Substitutions in a minibinder against pyruvate dehydrogenase E1 subunit beta

The target was the pyruvate dehydrogenase E1 component subunit beta from Mesangiospermae.

Target sequence: MQCYAAWYAHVPGLKVLAPYSAEDARGLLKAAIRDPDPVVFLENELLYGESFPVSAEVLDSSFCLPIGKAKIERQGKDVTITAFSKMVGYALQAADILAKEGISAEVINLRSIRPLDRATINASVRKTNRLVTVEEGFPQHGIGAEICMSVVEDSFEYLDAPVERIAGADVPMPYAANLERMAVPQVDDIVRAAKRACYRAAVPMAATA

Starting minibinder sequence: GKFEGDDDSLVSQWVRELLKEDAEKDDEIRGLRVALFRLGELRIWVFSKDPEARAIIVAFFRPLEKAVEEEERRRR

The two are predicted to dock like this:
């Protein structure tokens, strides 16, 4: 379970990075080495060697990514899906499925867990009016809760449906081993959550007050 | 800056490359310490120029890393 992002993101004075692609890893690594604050860099070993070619631009000595900025991996109009690390790939697959069903999903790769790019997330939700958060870790006290609260604080009146939070099963790993695929979010879980968000009636900011 | 591990992953190679490159300029990376913790498929890098902050972060990870290693040994 990928619960360590929330642990470190709770600590003031730390920066917490969660790269998805080789571009993310290279650019954020340069930023982490130069940053004056302690940086926790959460790498998933299985992502980089098989999934992402490394371009000459990324290897260039001047290439660096800013800490605290998310990347929009896929433009969309109907629902915002936030993810980090391994879940970005799953969110992109879900977006492909949703497109075949007429739902245009925007996929945000967080890149930085602390500081969180609240501006990019809120701008996206103000455009799409719907939010799905995806994380591999447990839901209670997770990154999804922080994202949801940021959106409620800054963009509550733009939400047409309740926020959908997708996270790992909140059970000990040995117990979940019998249902191992159900212990972490799957592409279909993301698709179903996005559909629920898109098919619900608008939720007014104040009940017609 | 200093990384004392012998891991040879792509990111580890990049860490060594970037620390060597910046050490020749002797500027922003002075005093930087780099640690790597392996927890299953997760690799947790800690970059810190503050030894007190680094010590606290490492102290949190060390028992967890041992628990994961023990669980992996038990499952063999």
């Amino acid at each position: 379970m990928q619960c360590y992002a929330a642990w470190y993101a709770h600590v003031p004075g730390l920066k917490v990075l969660a790269p998805y692609s080789a571009e993310d890893a290279r650019g954020l690594l340069k930023a982490a080495i130069r940053d004056p604050d302690p940086v926790v860099f959460l790498e998933n070993e299985l992502l980089y060697g098989e999934s992402f070619p490394v371009s000459a631009e990324v290897l260039d000595s001047s290439f660096c990514l800013p800490i605290g900025k998310a990347k929009i991996e896929r433009q969309g109009k109907d629902v915002t899906i936030t993810a980090f690390s391994k879940m970005v790939g799953y969110a992109l697959q879900a977006a492909d499925i949703l497109a075949k069903e007429g739902i245009s999903a925007e996929v945000i790769n967080l890149r930085s867990i602390r500081p969180l790019d609240r501006a990019t997330i809120n701008a996206s939700v103000r455009k799409t009016n719907r939010l799905v958060t995806v994380e591999e870790g447990f839901p209670q006290h997770g990154i999804g809760a922080e994202i949801c609260m940021s959106v409620v604080e800054d963009s509550f009146e733009y939400l047409d449906a309740p926020v959908e939070r997708i996270a790992g099963a909140d059970v000990p790993m040995p117990y979940a081993a019998n249902l191992e695929r159900m212990a972490v979010p799957q592409v279909d879980d993301i698709v179903r959550a996005a559909k629920r968000a898109c098919y619900r009636a608008a939720v007014p900011m104040a009940a017609t007050a | 800056g200093k990384f004392e591990g012998d891991d040879d992953s792509l990111v580890s190679q990049w860490v060594r490359e970037l620390l060597k490159e910046d050490a020749e300029k002797d500027d922003e990376i002075r005093g930087l310490r780099v640690a790597l913790f392996r927890l299953g498929e997760l690799r947790i890098w800690v970059f810190s120029k503050d030894p007190e902050a680094r010590a606290i972060i490492v102290a949190f990870f060390r028992p967890l890393e041992k628990a994961v290693e023990e669980e992996e040994r038990r499952r063999r």

All structures and binding changes described here were computational predictions, not laboratory measurements.

The first step, F47L, was predicted to be neutral. Phe47, on the binder's second strand, made a backbone hydrogen bond to target Val39 and set its ring among target Leu29, Ala32, Ile33, Val39 and Phe41. Leucine kept the hydrogen bond, but its side chain reached only Ala32 and Ile33. That partial cover of a hydrophobic patch apparently sufficed in this setting. The starting design remained the baseline.

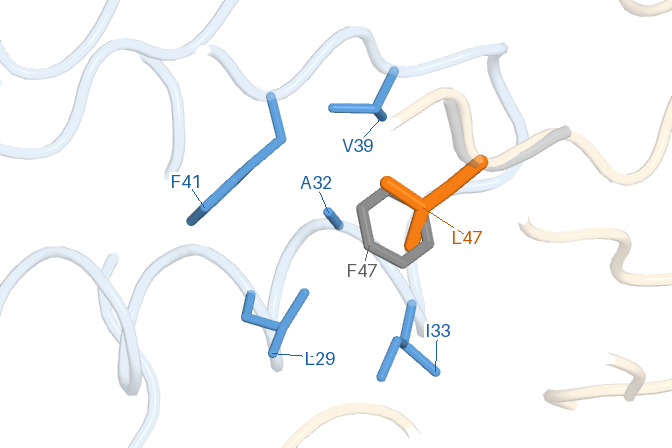
F47L, with the old side chain in gray, the new one in orange, and target Leu29, Ala32, Ile33, Val39 and Phe41 in blue. In every panel, a dashed line is a polar contact in that particular model; the text counts only contacts that most of the models share.

Next came I57Q+R75H, also neutral in the prediction and not retained. Both positions lay in the binder's third helix. Ile57 only grazed target Tyr8, Leu14 and Pro38, and glutamine still brushed Tyr8 and Leu14. Neither arginine nor histidine at position 75 held a lasting contact, so there was probably little to lose.

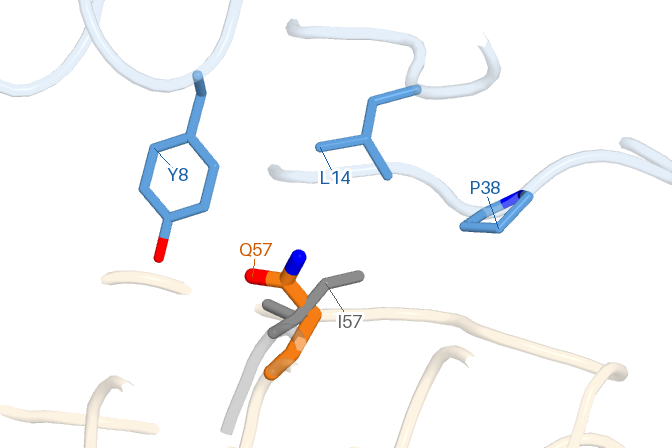
I57Q beside target Tyr8, Leu14 and Pro38.

D22E, in the binder's first helix, was predicted to be beneficial. Asp22 already formed a salt bridge with target Arg34. Glutamate preserved it and also lay against target Ile33 and Arg34. Its extra methylene plausibly let the same charge bring more side chain into contact. Nearby, binder Trp14 gained target Ala22, while binder Leu18 drew away from target Leu29 and Ile33. This design became the baseline.

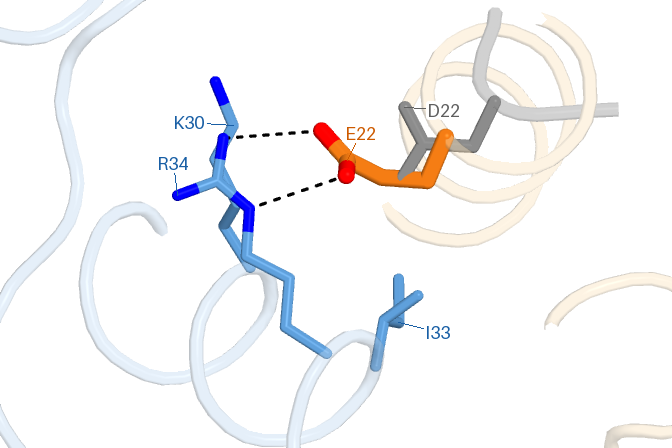
D22E with target Lys30, Ile33 and Arg34.

The prediction for R43Y was strongly deleterious, and arginine stayed. From the second strand, binder Arg43 lay along target Glu43 and Glu45, with both a backbone hydrogen bond and a salt bridge to Glu43. Tyrosine kept the backbone bond and the Glu45 contact, but an uncharged ring could not replace the salt bridge. Losing a positive charge beside these acids was a likely cause, although the bridge from binder Glu17 to target Arg26 disappeared too.

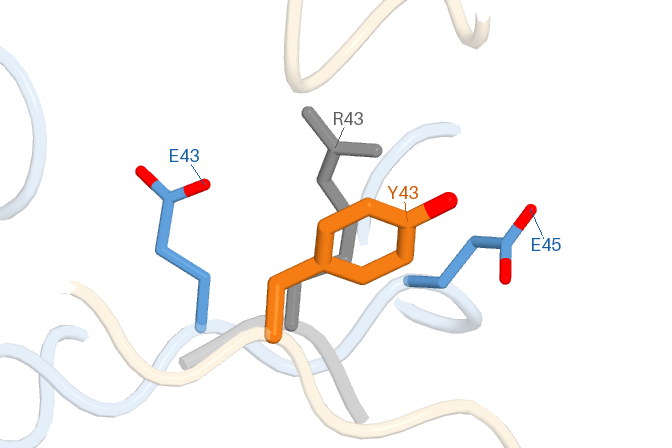
R43Y next to target Glu43 and Glu45.

Further along that strand, I44V+W45Y was predicted to be beneficial. Valine touched target Leu42, as isoleucine had. Tyrosine preserved the tryptophan's backbone pairing and packing with target Phe41, as well as a hydrogen bond to target Glu43, and now also rested against Glu43. Binder Arg43 switched its salt bridge from target Glu43 to Glu45. The smaller side chains may have fitted the paired strands better, but neither could be credited alone. Both joined Glu22 in the baseline.

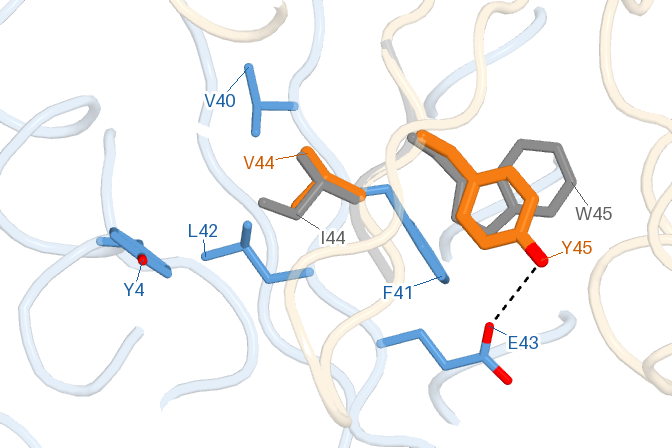
I44V+W45Y among target Tyr4, Val40, Phe41, Leu42 and Glu43.

Against this baseline, F47I came out as deleterious in the prediction. The backbone bond to target Val39 survived, but of the patch under the phenylalanine, isoleucine reached only target Ala32. Binder Val11 and Trp14 also lost target Leu29. A shorter side chain, branched close to the backbone, seemed a poor substitute for the ring, and it was dropped.

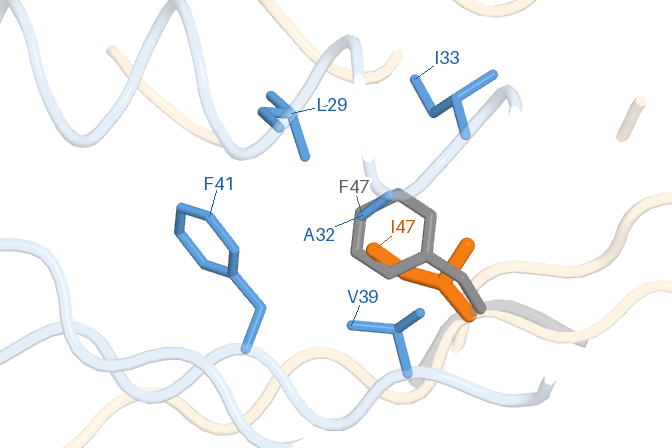
F47I facing target Leu29, Ala32, Ile33, Val39 and Phe41.

F47M was likewise predicted to be deleterious and was set aside. Methionine reached target Leu29, Ala32 and Phe41 but gave up side-chain contact with Ile33 and Val39. Again binder Val11 and Trp14 came away from target Leu29, suggesting that position 47 influenced how the first helix sat. Hydrophobic character alone seemed insufficient. The tolerated leucine had kept target Ile33, though it was tested on an earlier baseline.

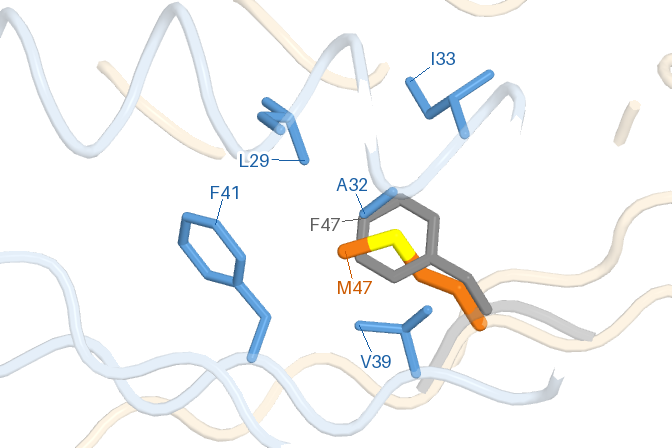
F47M with target Leu29, Ala32, Ile33, Val39 and Phe41.

The next step, W14V+V44I, had a deleterious predicted effect. Trp14, in the binder's first helix, spread across target Ala22, Ala25, Arg26, Leu29 and Val54, whereas valine reached just Leu29. Restoring isoleucine at binder position 44 maintained the contact with target Leu42. Loss of the broad indole surface was the more obvious explanation, but the substitutions were not tested separately. Neither was kept.

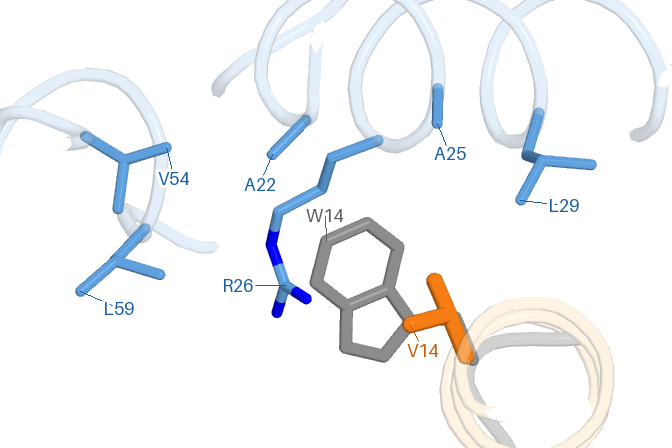
W14V against target Ala22, Ala25, Arg26, Leu29, Val54 and Leu59.

V11K was predicted to be strongly deleterious. Val11, also in the first helix, sat against target Leu29 and Glu43. Lysine formed a salt bridge with Glu43 but let go of Leu29, and binder Glu17 lost its bridge to target Arg26. The new charge pair apparently could not repay the lost hydrophobic contact and the disturbance along the helix. The baseline kept valine.

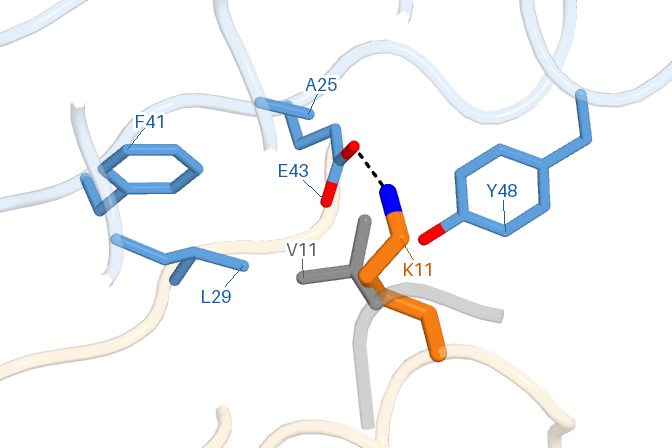
V11K near target Ala25, Leu29, Phe41, Glu43 and Tyr48.

For L42I, on the second strand, the prediction was neutral. The binder's Leu42 touched target Met1, Tyr4, Leu42 and Glu43, while isoleucine touched target Leu42 and Asn44. Elsewhere, binder Leu39 lost target Tyr4, binder Phe60 gained target Tyr8, and binder Ser9 hydrogen-bonded to target Tyr48. Gains and losses may have balanced, and the baseline was unchanged.

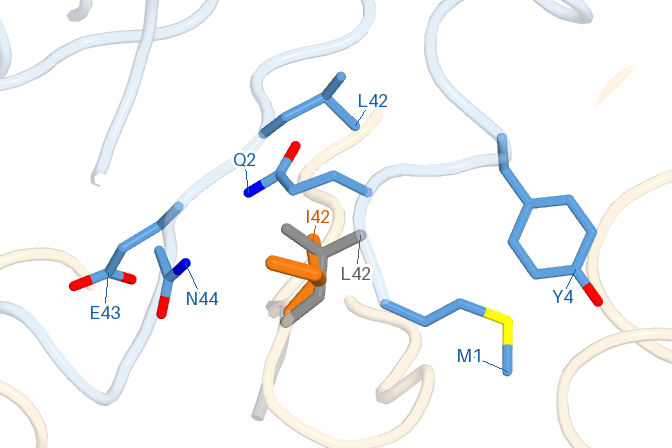
L42I among target Met1, Gln2, Tyr4, Leu42, Glu43 and Asn44.

F47A was predicted to be deleterious, so phenylalanine remained. Alanine retained only the backbone hydrogen bond to target Val39, its methyl group being too short to cover the hydrophobic patch. As with isoleucine and methionine, binder Val11 and Trp14 lost target Leu29. Strand pairing thus seemed to be only part of what this position supplied.

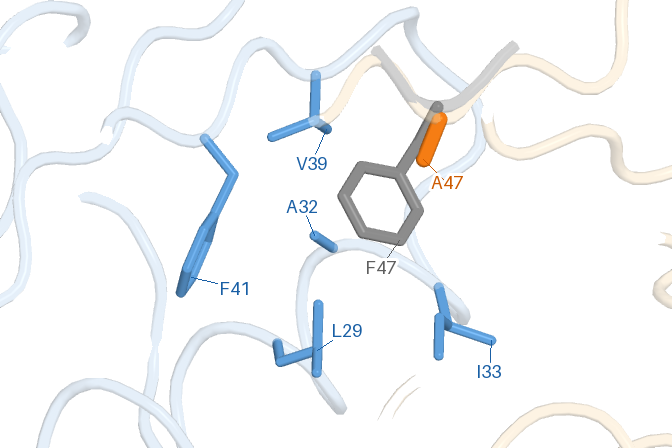
F47A opposite target Leu29, Ala32, Ile33, Val39 and Phe41.

The pair E22A+F47G also gave a deleterious prediction and was not carried forward. Alanine at binder position 22 lost the salt bridge to target Arg34 and the contact with Ile33, although binder Asp26 took up a bridge to that arginine. Glycine kept the backbone bond to target Val39 but had no side chain to offer the patch. Either loss could have contributed.

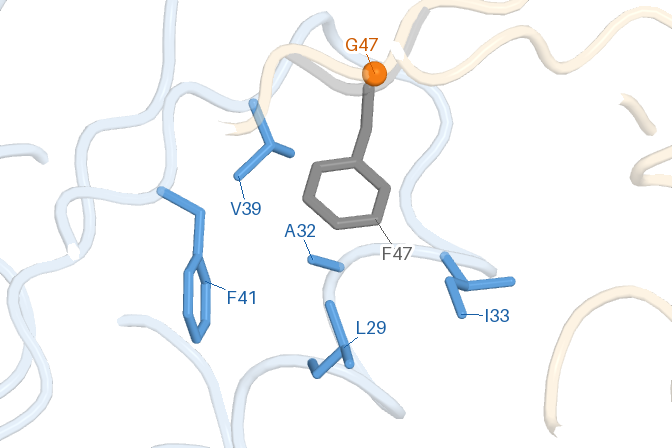
F47G with target Leu29, Ala32, Ile33, Val39 and Phe41.

With V44Y+K49V, the predicted effect was strongly deleterious. Tyrosine still touched target Leu42 and added a hydrogen bond to the backbone of target Tyr4, but the binder's own Leu42 lost target Met1 and Tyr4. In the loop after the strand, binder Lys49 had donated a hydrogen bond to the backbone of target Asp35, whereas valine made no persistent contact. Crowding by the ring, loss of the loop's anchor, or both may have been responsible. The baseline stood.

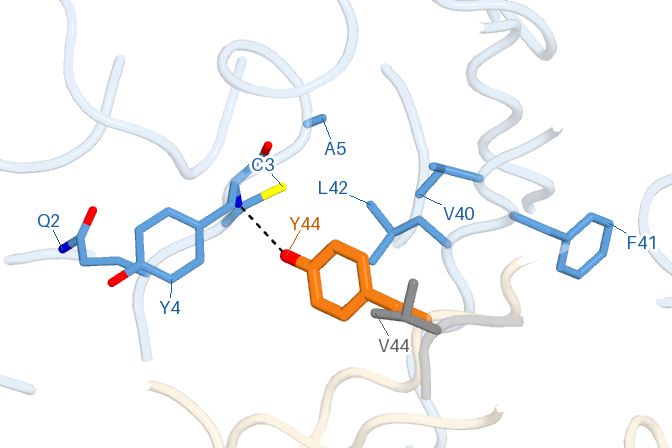
V44Y amid target Gln2, Cys3, Tyr4, Ala5, Val40, Phe41 and Leu42.

R75L was predicted to be neutral and was not adopted. In this baseline, Arg75 near the end of the binder's third helix formed a salt bridge with target Glu180. Leucine had no stable partner on the target, which suggested that the bridge had been worth little, as is common for charge pairs at the edge of an interface.

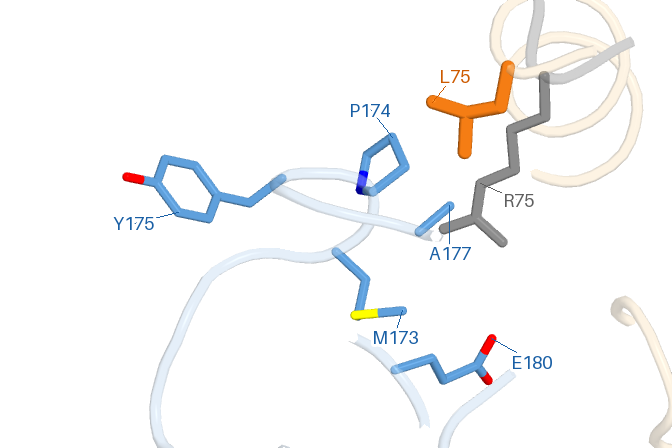
R75L near target Met173, Pro174, Tyr175, Ala177 and Glu180.

The substitution I57L, in the same helix, was predicted to be beneficial and entered the baseline. Binder Ile57 had by now settled against target Leu14 and Pro38, and leucine kept only Leu14. Meanwhile binder Phe60 gained target Tyr8, binder Lys49 added a hydrogen bond to the backbone of target Ile33, and binder Leu42 and Leu64 lost target Tyr4. These contacts did not clearly explain the gain, though leucine's greater preference for helices may have helped.

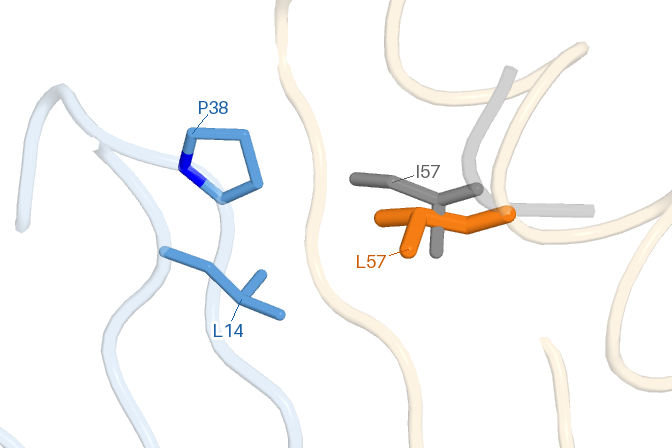
I57L beside target Leu14 and Pro38.

The best design overall therefore carried D22E+I44V+W45Y+I57L. Its predicted binding was far better than that of the start, and its interface was modelled with confidence.

Final sequence: GKFEGDDDSLVSQWVRELLKEEAEKDDEIRGLRVALFRLGELRVYVFSKDPEARAILVAFFRPLEKAVEEEERRRR

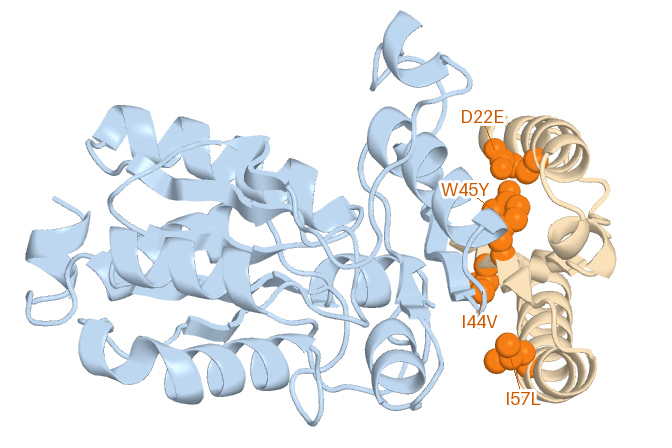
The whole final complex, with the target in pale blue, the binder in pale orange and the side chains changed by D22E+I44V+W45Y+I57L as orange spheres.

So what did this target want from a binder? The predictions favored a strand that paired with the backbone of target Val39, Phe41, Glu43 and Glu45. Along that binder strand, they favored a positive Arg43 beside the target's glutamates, a compact Val44 together with an aromatic, hydrogen-bonding Tyr45, and Phe47 over the hydrophobic patch around target Leu29 and Ile33. On the binder's first helix, they preferred a small hydrophobic Val11, probably a broad Trp14, and glutamate over aspartate at position 22, opposite target Arg34. Leucine was preferred to isoleucine at binder position 57, while positions 42 and 75 tolerated the changes tried.

The predictions argued against lysine at binder position 11, tyrosine at 43, and isoleucine, methionine or alanine at 47, where leucine was the only replacement tolerated. Shrinking Trp14, stripping back Glu22, placing glycine at 47, putting a ring at 44 and removing the hydrogen bond of Lys49 were also disfavored, though each was seen only alongside another substitution.